User: My target is a RelE/ParE family toxin of a type II toxin-antitoxin system, from a Deltaproteobacteria bacterium.

Target sequence: MRRYVLGPHFVRDFRALEALMSPADMETFDALLAAIVRDPESPQRVPSFYDPIRPSWLRRADPFLVHYAFNAERDEVAFLNLFRRR

Starting nanobody: EVQLAESGGGLVEPGGSLRLSCAASGRLSLLDNYGWGRQAPGKQRELVATIELFSLTSYVDSVKGRFTISRDNAKNTVYLQMNSLKPEDTAVYYCNAVRVTDGGLSYESWGQGTQVTVSS

How does it sit?

Reply: All structures and outcomes here come from computation, not from measured binding. Numbering is sequential along each chain, with no antibody scheme.

In CDR1, Leu30 and Leu31 cover the target's Leu6, Phe14, Met26 and Phe29. In CDR2, Leu53 and Phe54 meet a patch around target Tyr4 and Leu33. The binder's Ser29, Asp32 and Arg99 make polar contacts with a target helix bearing Arg15 and Glu18. Each variant changes the template, meaning the best binder so far, and is compared with it.

User: Binder Leu30 touches target Phe14, Met26 and Phe29. Is L30I a help, a hindrance, or neither?

Reply: Neither, really, in the prediction, so the template stays. Ile30 keeps both phenylalanines and trades target Met26 for Asp30. The site seems to tolerate either branching pattern.

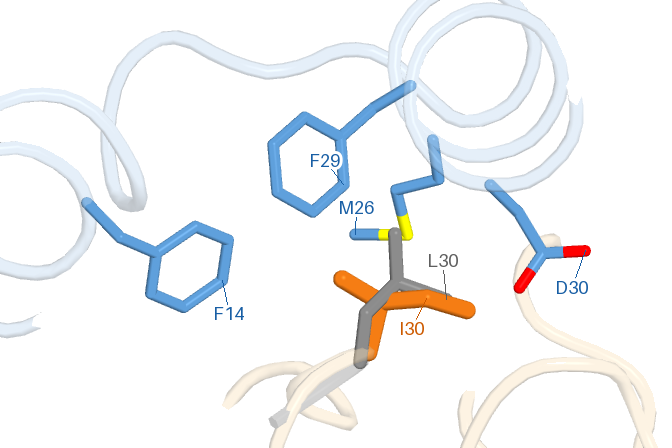
L30I, with the old side chain gray, the new one orange, and target Phe14, Met26, Phe29 and Asp30 blue. Here and below, any dashes link polar atoms that lie close in one sampled model; the text follows the consensus of the predictions, so the two can differ.

User: Binder Leu28 grazes target Met26, while Leu53 rests on target Tyr4 and Leu33. What's the binding outcome of L28I with L53V?

Reply: A predicted reduction. Ile28 remains peripheral, and Val53 loses target Leu33. Valine's shorter reach may be responsible, though the changes aren't separated.

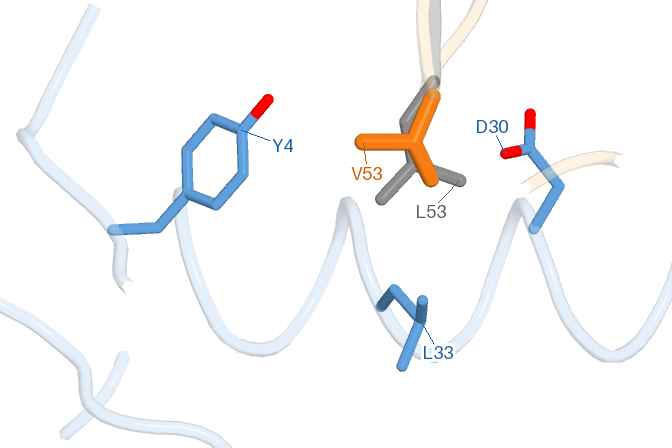
L53V beside target Tyr4, Asp30 and Leu33.

User: In CDR3, Val100 only brushes target Val11 and Arg15. Does V100P improve recognition?

Reply: Yes, predicted recognition improves, and this becomes the template. The Pro100 backbone hydrogen-bonds to target Arg15, and binder Glu52 gains a bond to target Tyr4, though a few contacts elsewhere disappear. Proline's ring may hold the loop in a suitable shape.

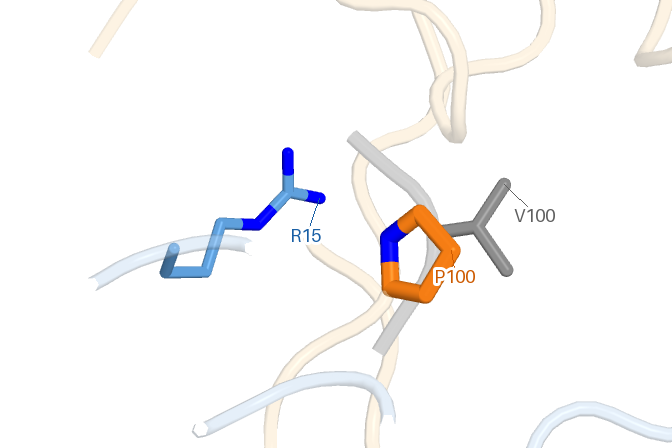
V100P beside target Arg15.

User: Binder Phe54 contacts target Met1, Tyr4, Leu33, Ala34 and Val37. CDR3's Asp102 touches target Pro8 and forms a salt bridge with Arg12. True or false: F54V with D102E changes binding very little.

Reply: False; predicted binding deteriorates. Val54 gains a backbone bond to target Asp30 but keeps only Leu33 and Ala34 of those five. Glu102 touches target Val11 and Arg12 without the salt bridge. Either loss could matter.

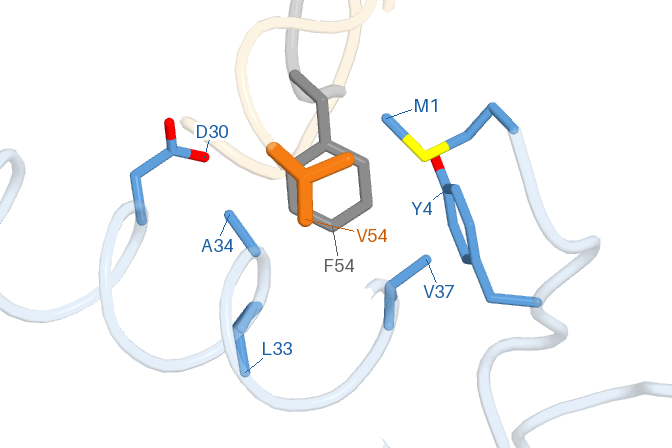
F54V among target Met1, Tyr4, Leu33, Ala34 and Val37.

User: Binder Arg27 hydrogen-bonds to the target's Met21 backbone, while Arg99 and Pro100 contact target Arg15. Classify R27K, R99Y and P100F together: enhancing, neutral, or detrimental?

Reply: Strongly detrimental to predicted affinity. No reliable pose emerges, so contacts can't explain the drop.

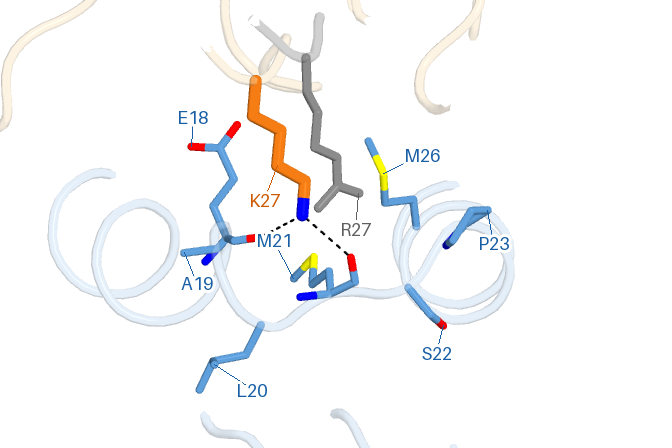
R27K near target Glu18, Ala19 and Met21.

User: Binder Ser29 hydrogen-bonds to target Arg15 and Glu18. Does S29G improve complementarity?

Reply: No, modelled binding worsens. Gly29 hardly reaches either residue, probably because it lacks the hydroxyl, which can both donate and accept hydrogen bonds beside these opposite charges.

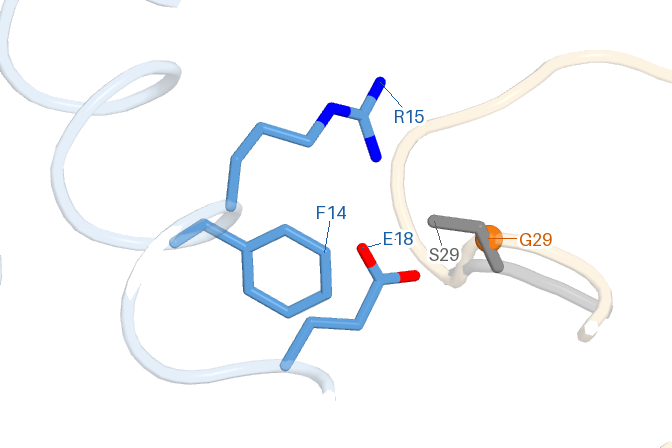
S29G beside target Phe14, Arg15 and Glu18.

User: Binder Glu52 bonds to target Tyr4, part of the patch under binder Phe54. What's your verdict on E52K with F54I?

Reply: A predicted hindrance. Lys52 loses the hydrogen bond. Ile54 gives up target Met1 and Tyr4, although its backbone bonds to Asp30. Both changes withdraw contacts from the tyrosine, which plausibly contributes.

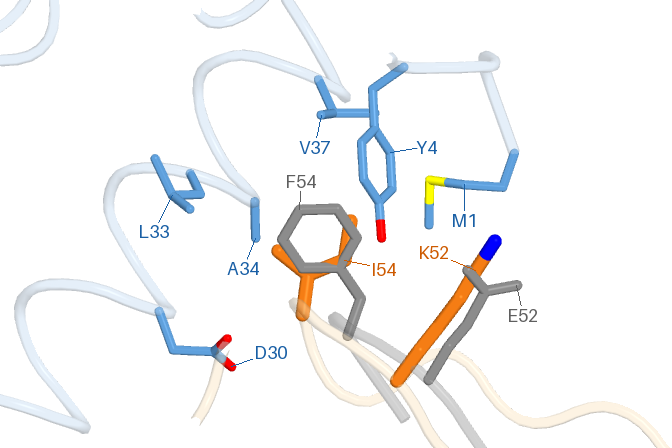
F54I and E52K near target Met1, Tyr4 and Leu33.

User: Binder Leu31 nestles against target Leu6, Phe10 and Phe14, and Glu52 bonds to target Tyr4. What comes of L31I with E52D?

Reply: A large reduction in predicted binding, with no dependable pose. Altered branching or a shorter acid might fit poorly, but there are no contacts to confirm that.

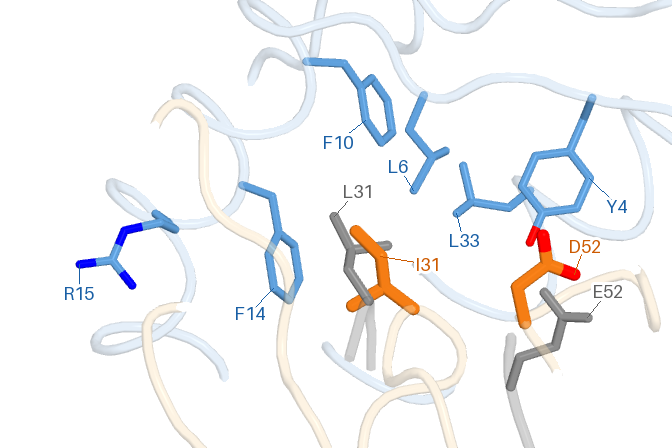
L31I and E52D near target Tyr4, Leu6, Phe10 and Phe14.

User: Binder Leu56 leans on target Met1. Does L56N, together with L31I and E52D, improve recognition?

Reply: No, predicted recognition is far worse than the template's. The placement is again uncertain. Asn56 doesn't rescue the pair, and its own effect is unknown.

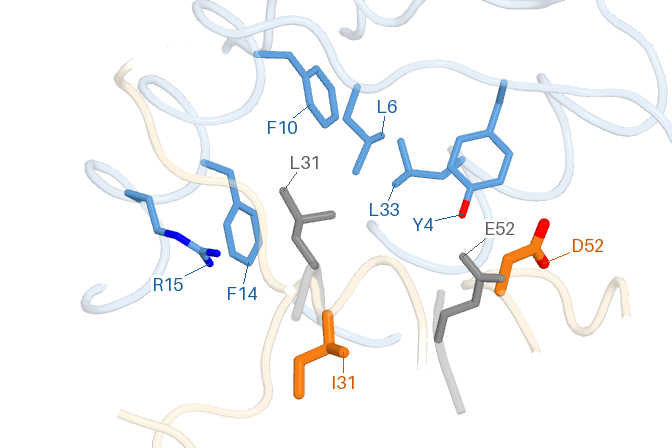
L31I and E52D in this variant, near target Tyr4, Leu6 and Phe14.

User: Binder Phe54 spans the target from Met1 and Tyr4 across to the helix bearing Leu33. True or false: F54L alone changes binding very little.

Reply: False; computed binding deteriorates. Leu54 retains four partners and adds a backbone bond to target Asp30, but loses Met1. Hydrophobicity alone seems insufficient here: the broad aromatic ring probably covers the patch better.

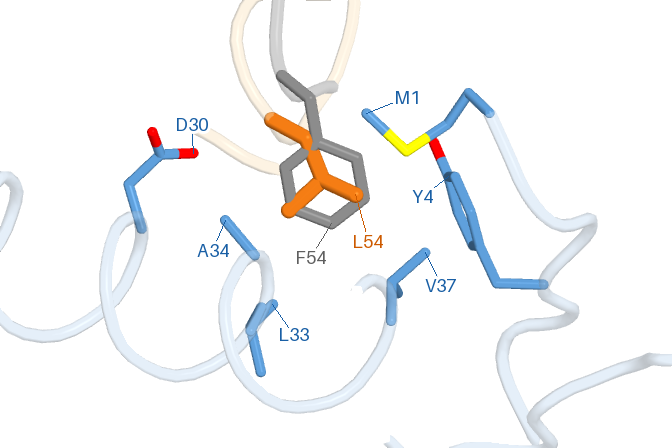
F54L among target Met1, Tyr4, Leu33, Ala34 and Val37.

User: Binder Leu31 meets target Leu6, Phe10 and Phe14, and Pro100 bonds to target Arg15. How would you classify L31F with P100D?

Reply: Highly detrimental, by prediction. Phe31 adds target Phe29 and Leu33, but Asp100 scarcely touches target Arg15 despite their opposite charges, and binder Glu52 loses its bond to target Tyr4. Crowding by the ring or a looser loop could outweigh the extra packing.

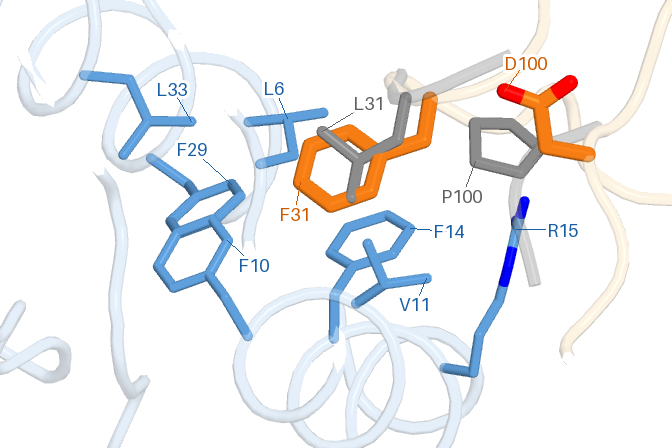
L31F and P100D near target Phe10, Phe14, Arg15 and Phe29.

User: Binder Asp102 touches target Pro8 and pairs with Arg12, while binder Gly103 has no steady partner. Does D102G with G103N improve complementarity?

Reply: Yes, predicted binding improves, and both changes enter the template. Gly102 replaces the salt bridge with a backbone hydrogen bond to target Arg12, which Asn103 just brushes. Binder Pro100 now rests on target Val11. Glycine may let the loop settle better, though neither change can take sole credit.

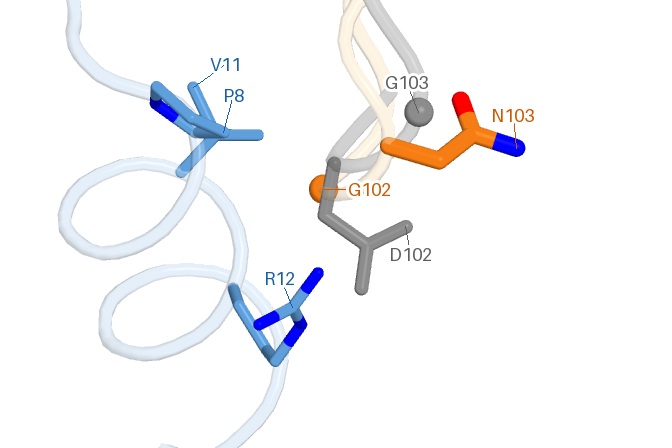
D102G and G103N beside target Pro8, Val11 and Arg12.

User: Binder Asn33, Ser55 and Leu105, one in each CDR, make no lasting target contact. Do N33T, S55G and L105S together help, hinder, or neither?

Reply: They help predicted binding, and all three join the template. The new residues make no lasting contact either, so contacts don't explain the gain. An effect on loop shape is possible.

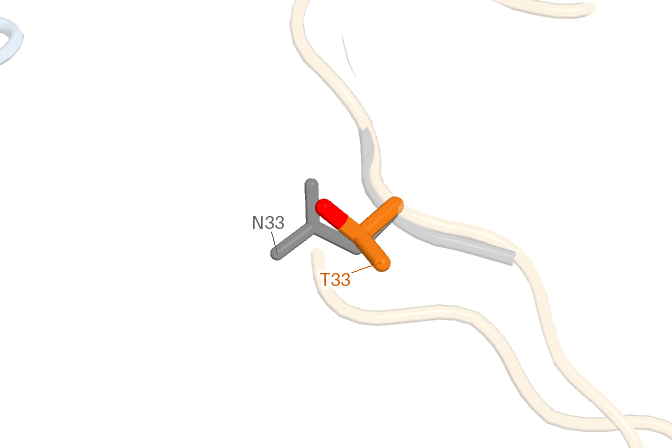
N33T, with no target residue close enough to draw.

User: Binder Phe54 covers its hydrophobic patch, and Arg99 lies against target Arg15 while pairing with Glu18. What's the outcome of F54V with R99V?

Reply: A steep reduction in expected binding. Val54 holds only target Leu33 and Ala34. Val99 removes a like charge beside target Arg15, but also the packing and salt bridge. Shortening side chains at two sites likely compounds the cost.

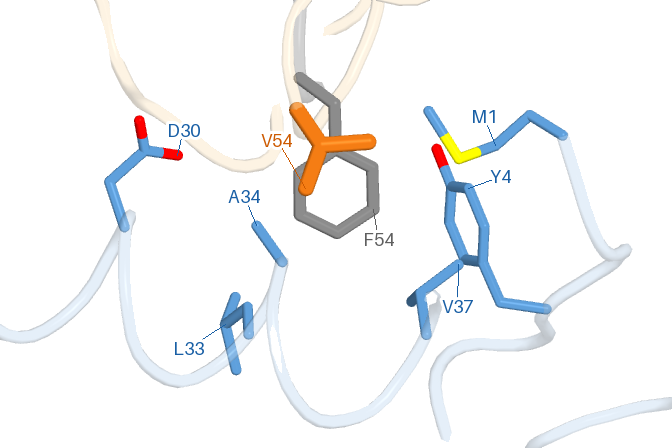
F54V near target Tyr4, Leu33 and Ala34.

User: Binder Arg27 bonds to the target's Met21 backbone, and Phe54 sits by target Tyr4 and Leu33. Does R27Y with F54L confer better recognition?

Reply: No, modelled recognition worsens greatly, and the nanobody sits differently. Tyr27 grazes target Asp30, while Leu54 lands on target Pro8 and Val11. Altering two anchors together may undermine the original placement.

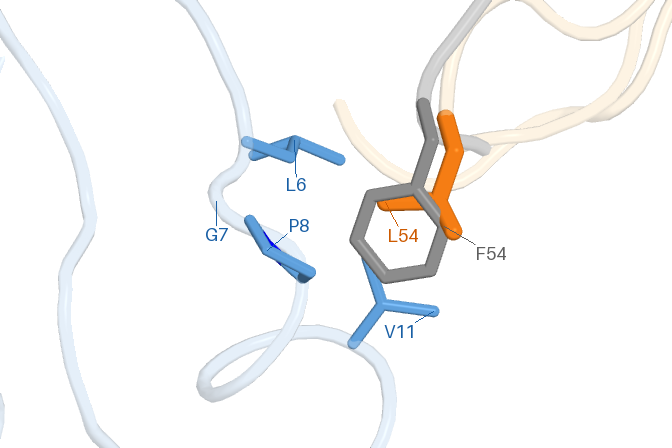
F54L near target Pro8 and Val11, with the old binder laid onto the new pose.

User: Binder Ser29 still bonds to target Arg15 and Glu18. True or false: S29G makes little difference on the current template.

Reply: False; predicted binding deteriorates again. Gly29 loses both bonds, and binder Leu53 slips off target Leu33. The hydroxyl appears useful in both templates.

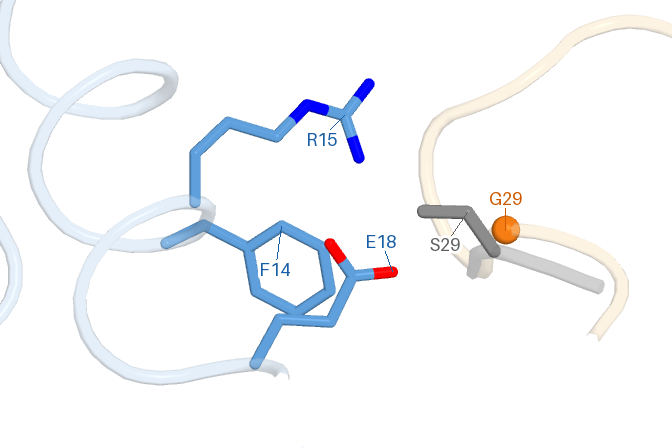
S29G near target Arg15 and Glu18.

User: Binder Leu31 and Phe54 occupy their hydrophobic patches, and Asn103 skims target Pro8. Classify L31I, F54V and N103D together.

Reply: Severely detrimental to computed affinity, with a shifted pose. Ile31 meets target Phe14 and Phe29, Val54 leaves its patch, and Asp103 bonds backbone to backbone with target Met21. Binder Arg27 and Ser29 lose their hydrogen bonds. Poorer hydrophobic anchoring may permit the shift.

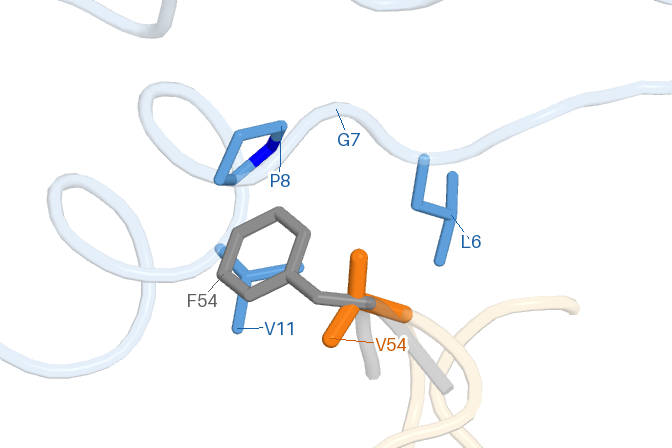
F54V near target Leu6, Pro8 and Val11, with the old binder overlaid on the new pose.

User: Binder Phe54 and Leu56 share target Met1, and Gly102 lightly touches target Pro8, Val11 and Arg12. Do F54Y, L56F and G102N improve the fit?

Reply: No, predicted binding worsens sharply. Without a trustworthy pose, contacts offer no explanation, and tyrosine can't be judged separately.

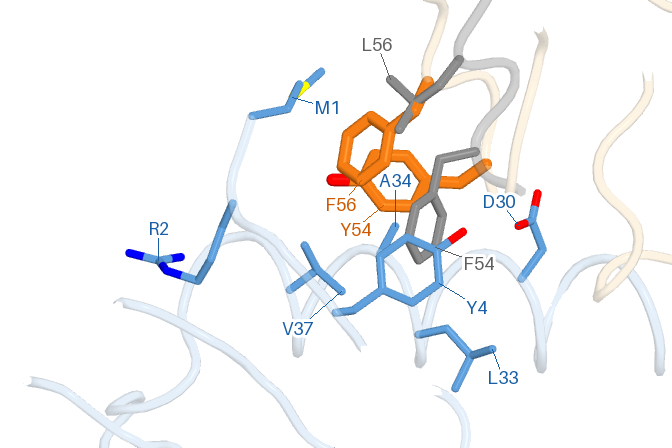
F54Y and L56F near target Met1, Tyr4 and Val37.

User: Binder Leu30 now contacts target Met26, Phe29 and Asp30, Leu53 meets target Tyr4 and Leu33, and Gly102 skims the helix around target Arg12. Your verdict on L30Q, L53P and G102L?

Reply: A major hindrance to predicted binding. Gln30 lies against target Phe14, Met26 and Phe29 and bonds to Asp30, and Leu102 meets target Val11 and Arg12. However, Pro53 loses target Leu33 and barely reaches Tyr4. Lost packing or restricted loop backbones may outweigh the gains.

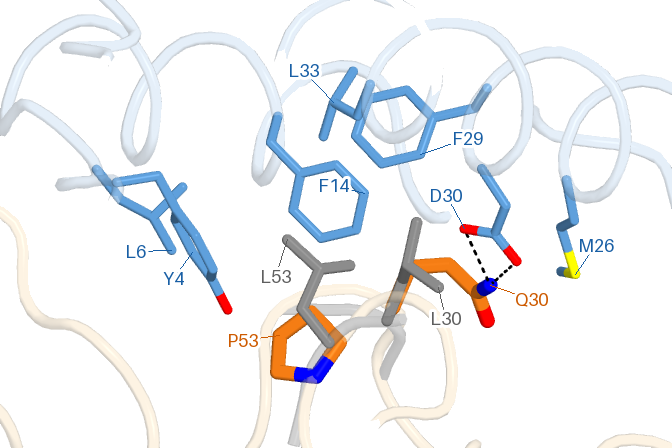
L30Q and L53P near target Tyr4, Phe14, Asp30 and Leu33.

User: Which design comes out best?

Reply: The template carrying N33T, S55G, V100P, D102G, G103N and L105S, predicted to bind far better than the start, with a confidently modelled interface.

Its sequence: EVQLAESGGGLVEPGGSLRLSCAASGRLSLLDTYGWGRQAPGKQRELVATIELFGLTSYVDSVKGRFTISRDNAKNTVYLQMNSLKPEDTAVYYCNAVRPTGNGSSYESWGQGTQVTVSS

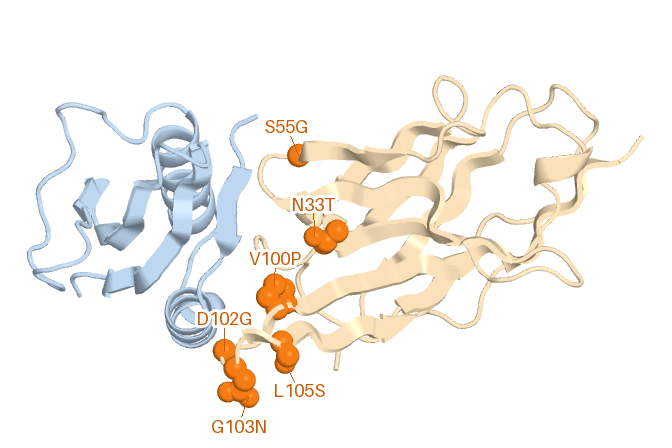
The whole final complex, with the target pale blue, the binder pale orange, and side chains that differ from the start as orange spheres.

User: What does this target want from a binder?

Reply: The predictions favor a hydrophobic center with polar edges. Binder Phe54 covers target Met1, Tyr4, Leu33, Ala34 and Val37, flanked by Leu53 and Leu56. Binder Leu31 fits target Leu6, Phe10 and Phe14, while position 30 accepts leucine or isoleucine.

Around these, they favor Ser29's hydroxyl between target Arg15 and Glu18. The best design also keeps binder Asp32 and Arg99 paired with those charges, Glu52 bonded to target Tyr4, and Arg27 on the target's Met21 backbone. CDR3 does best with proline at 100 and the Gly102–Asn103 pair, which suggests that backbone shape matters there.

The predictions argue most directly against replacing Phe54 with a smaller aliphatic residue or removing Ser29's hydroxyl. Changes at binder positions 27, 31, 52, 53, 56 and 99 also look risky, though that evidence comes only from combined changes.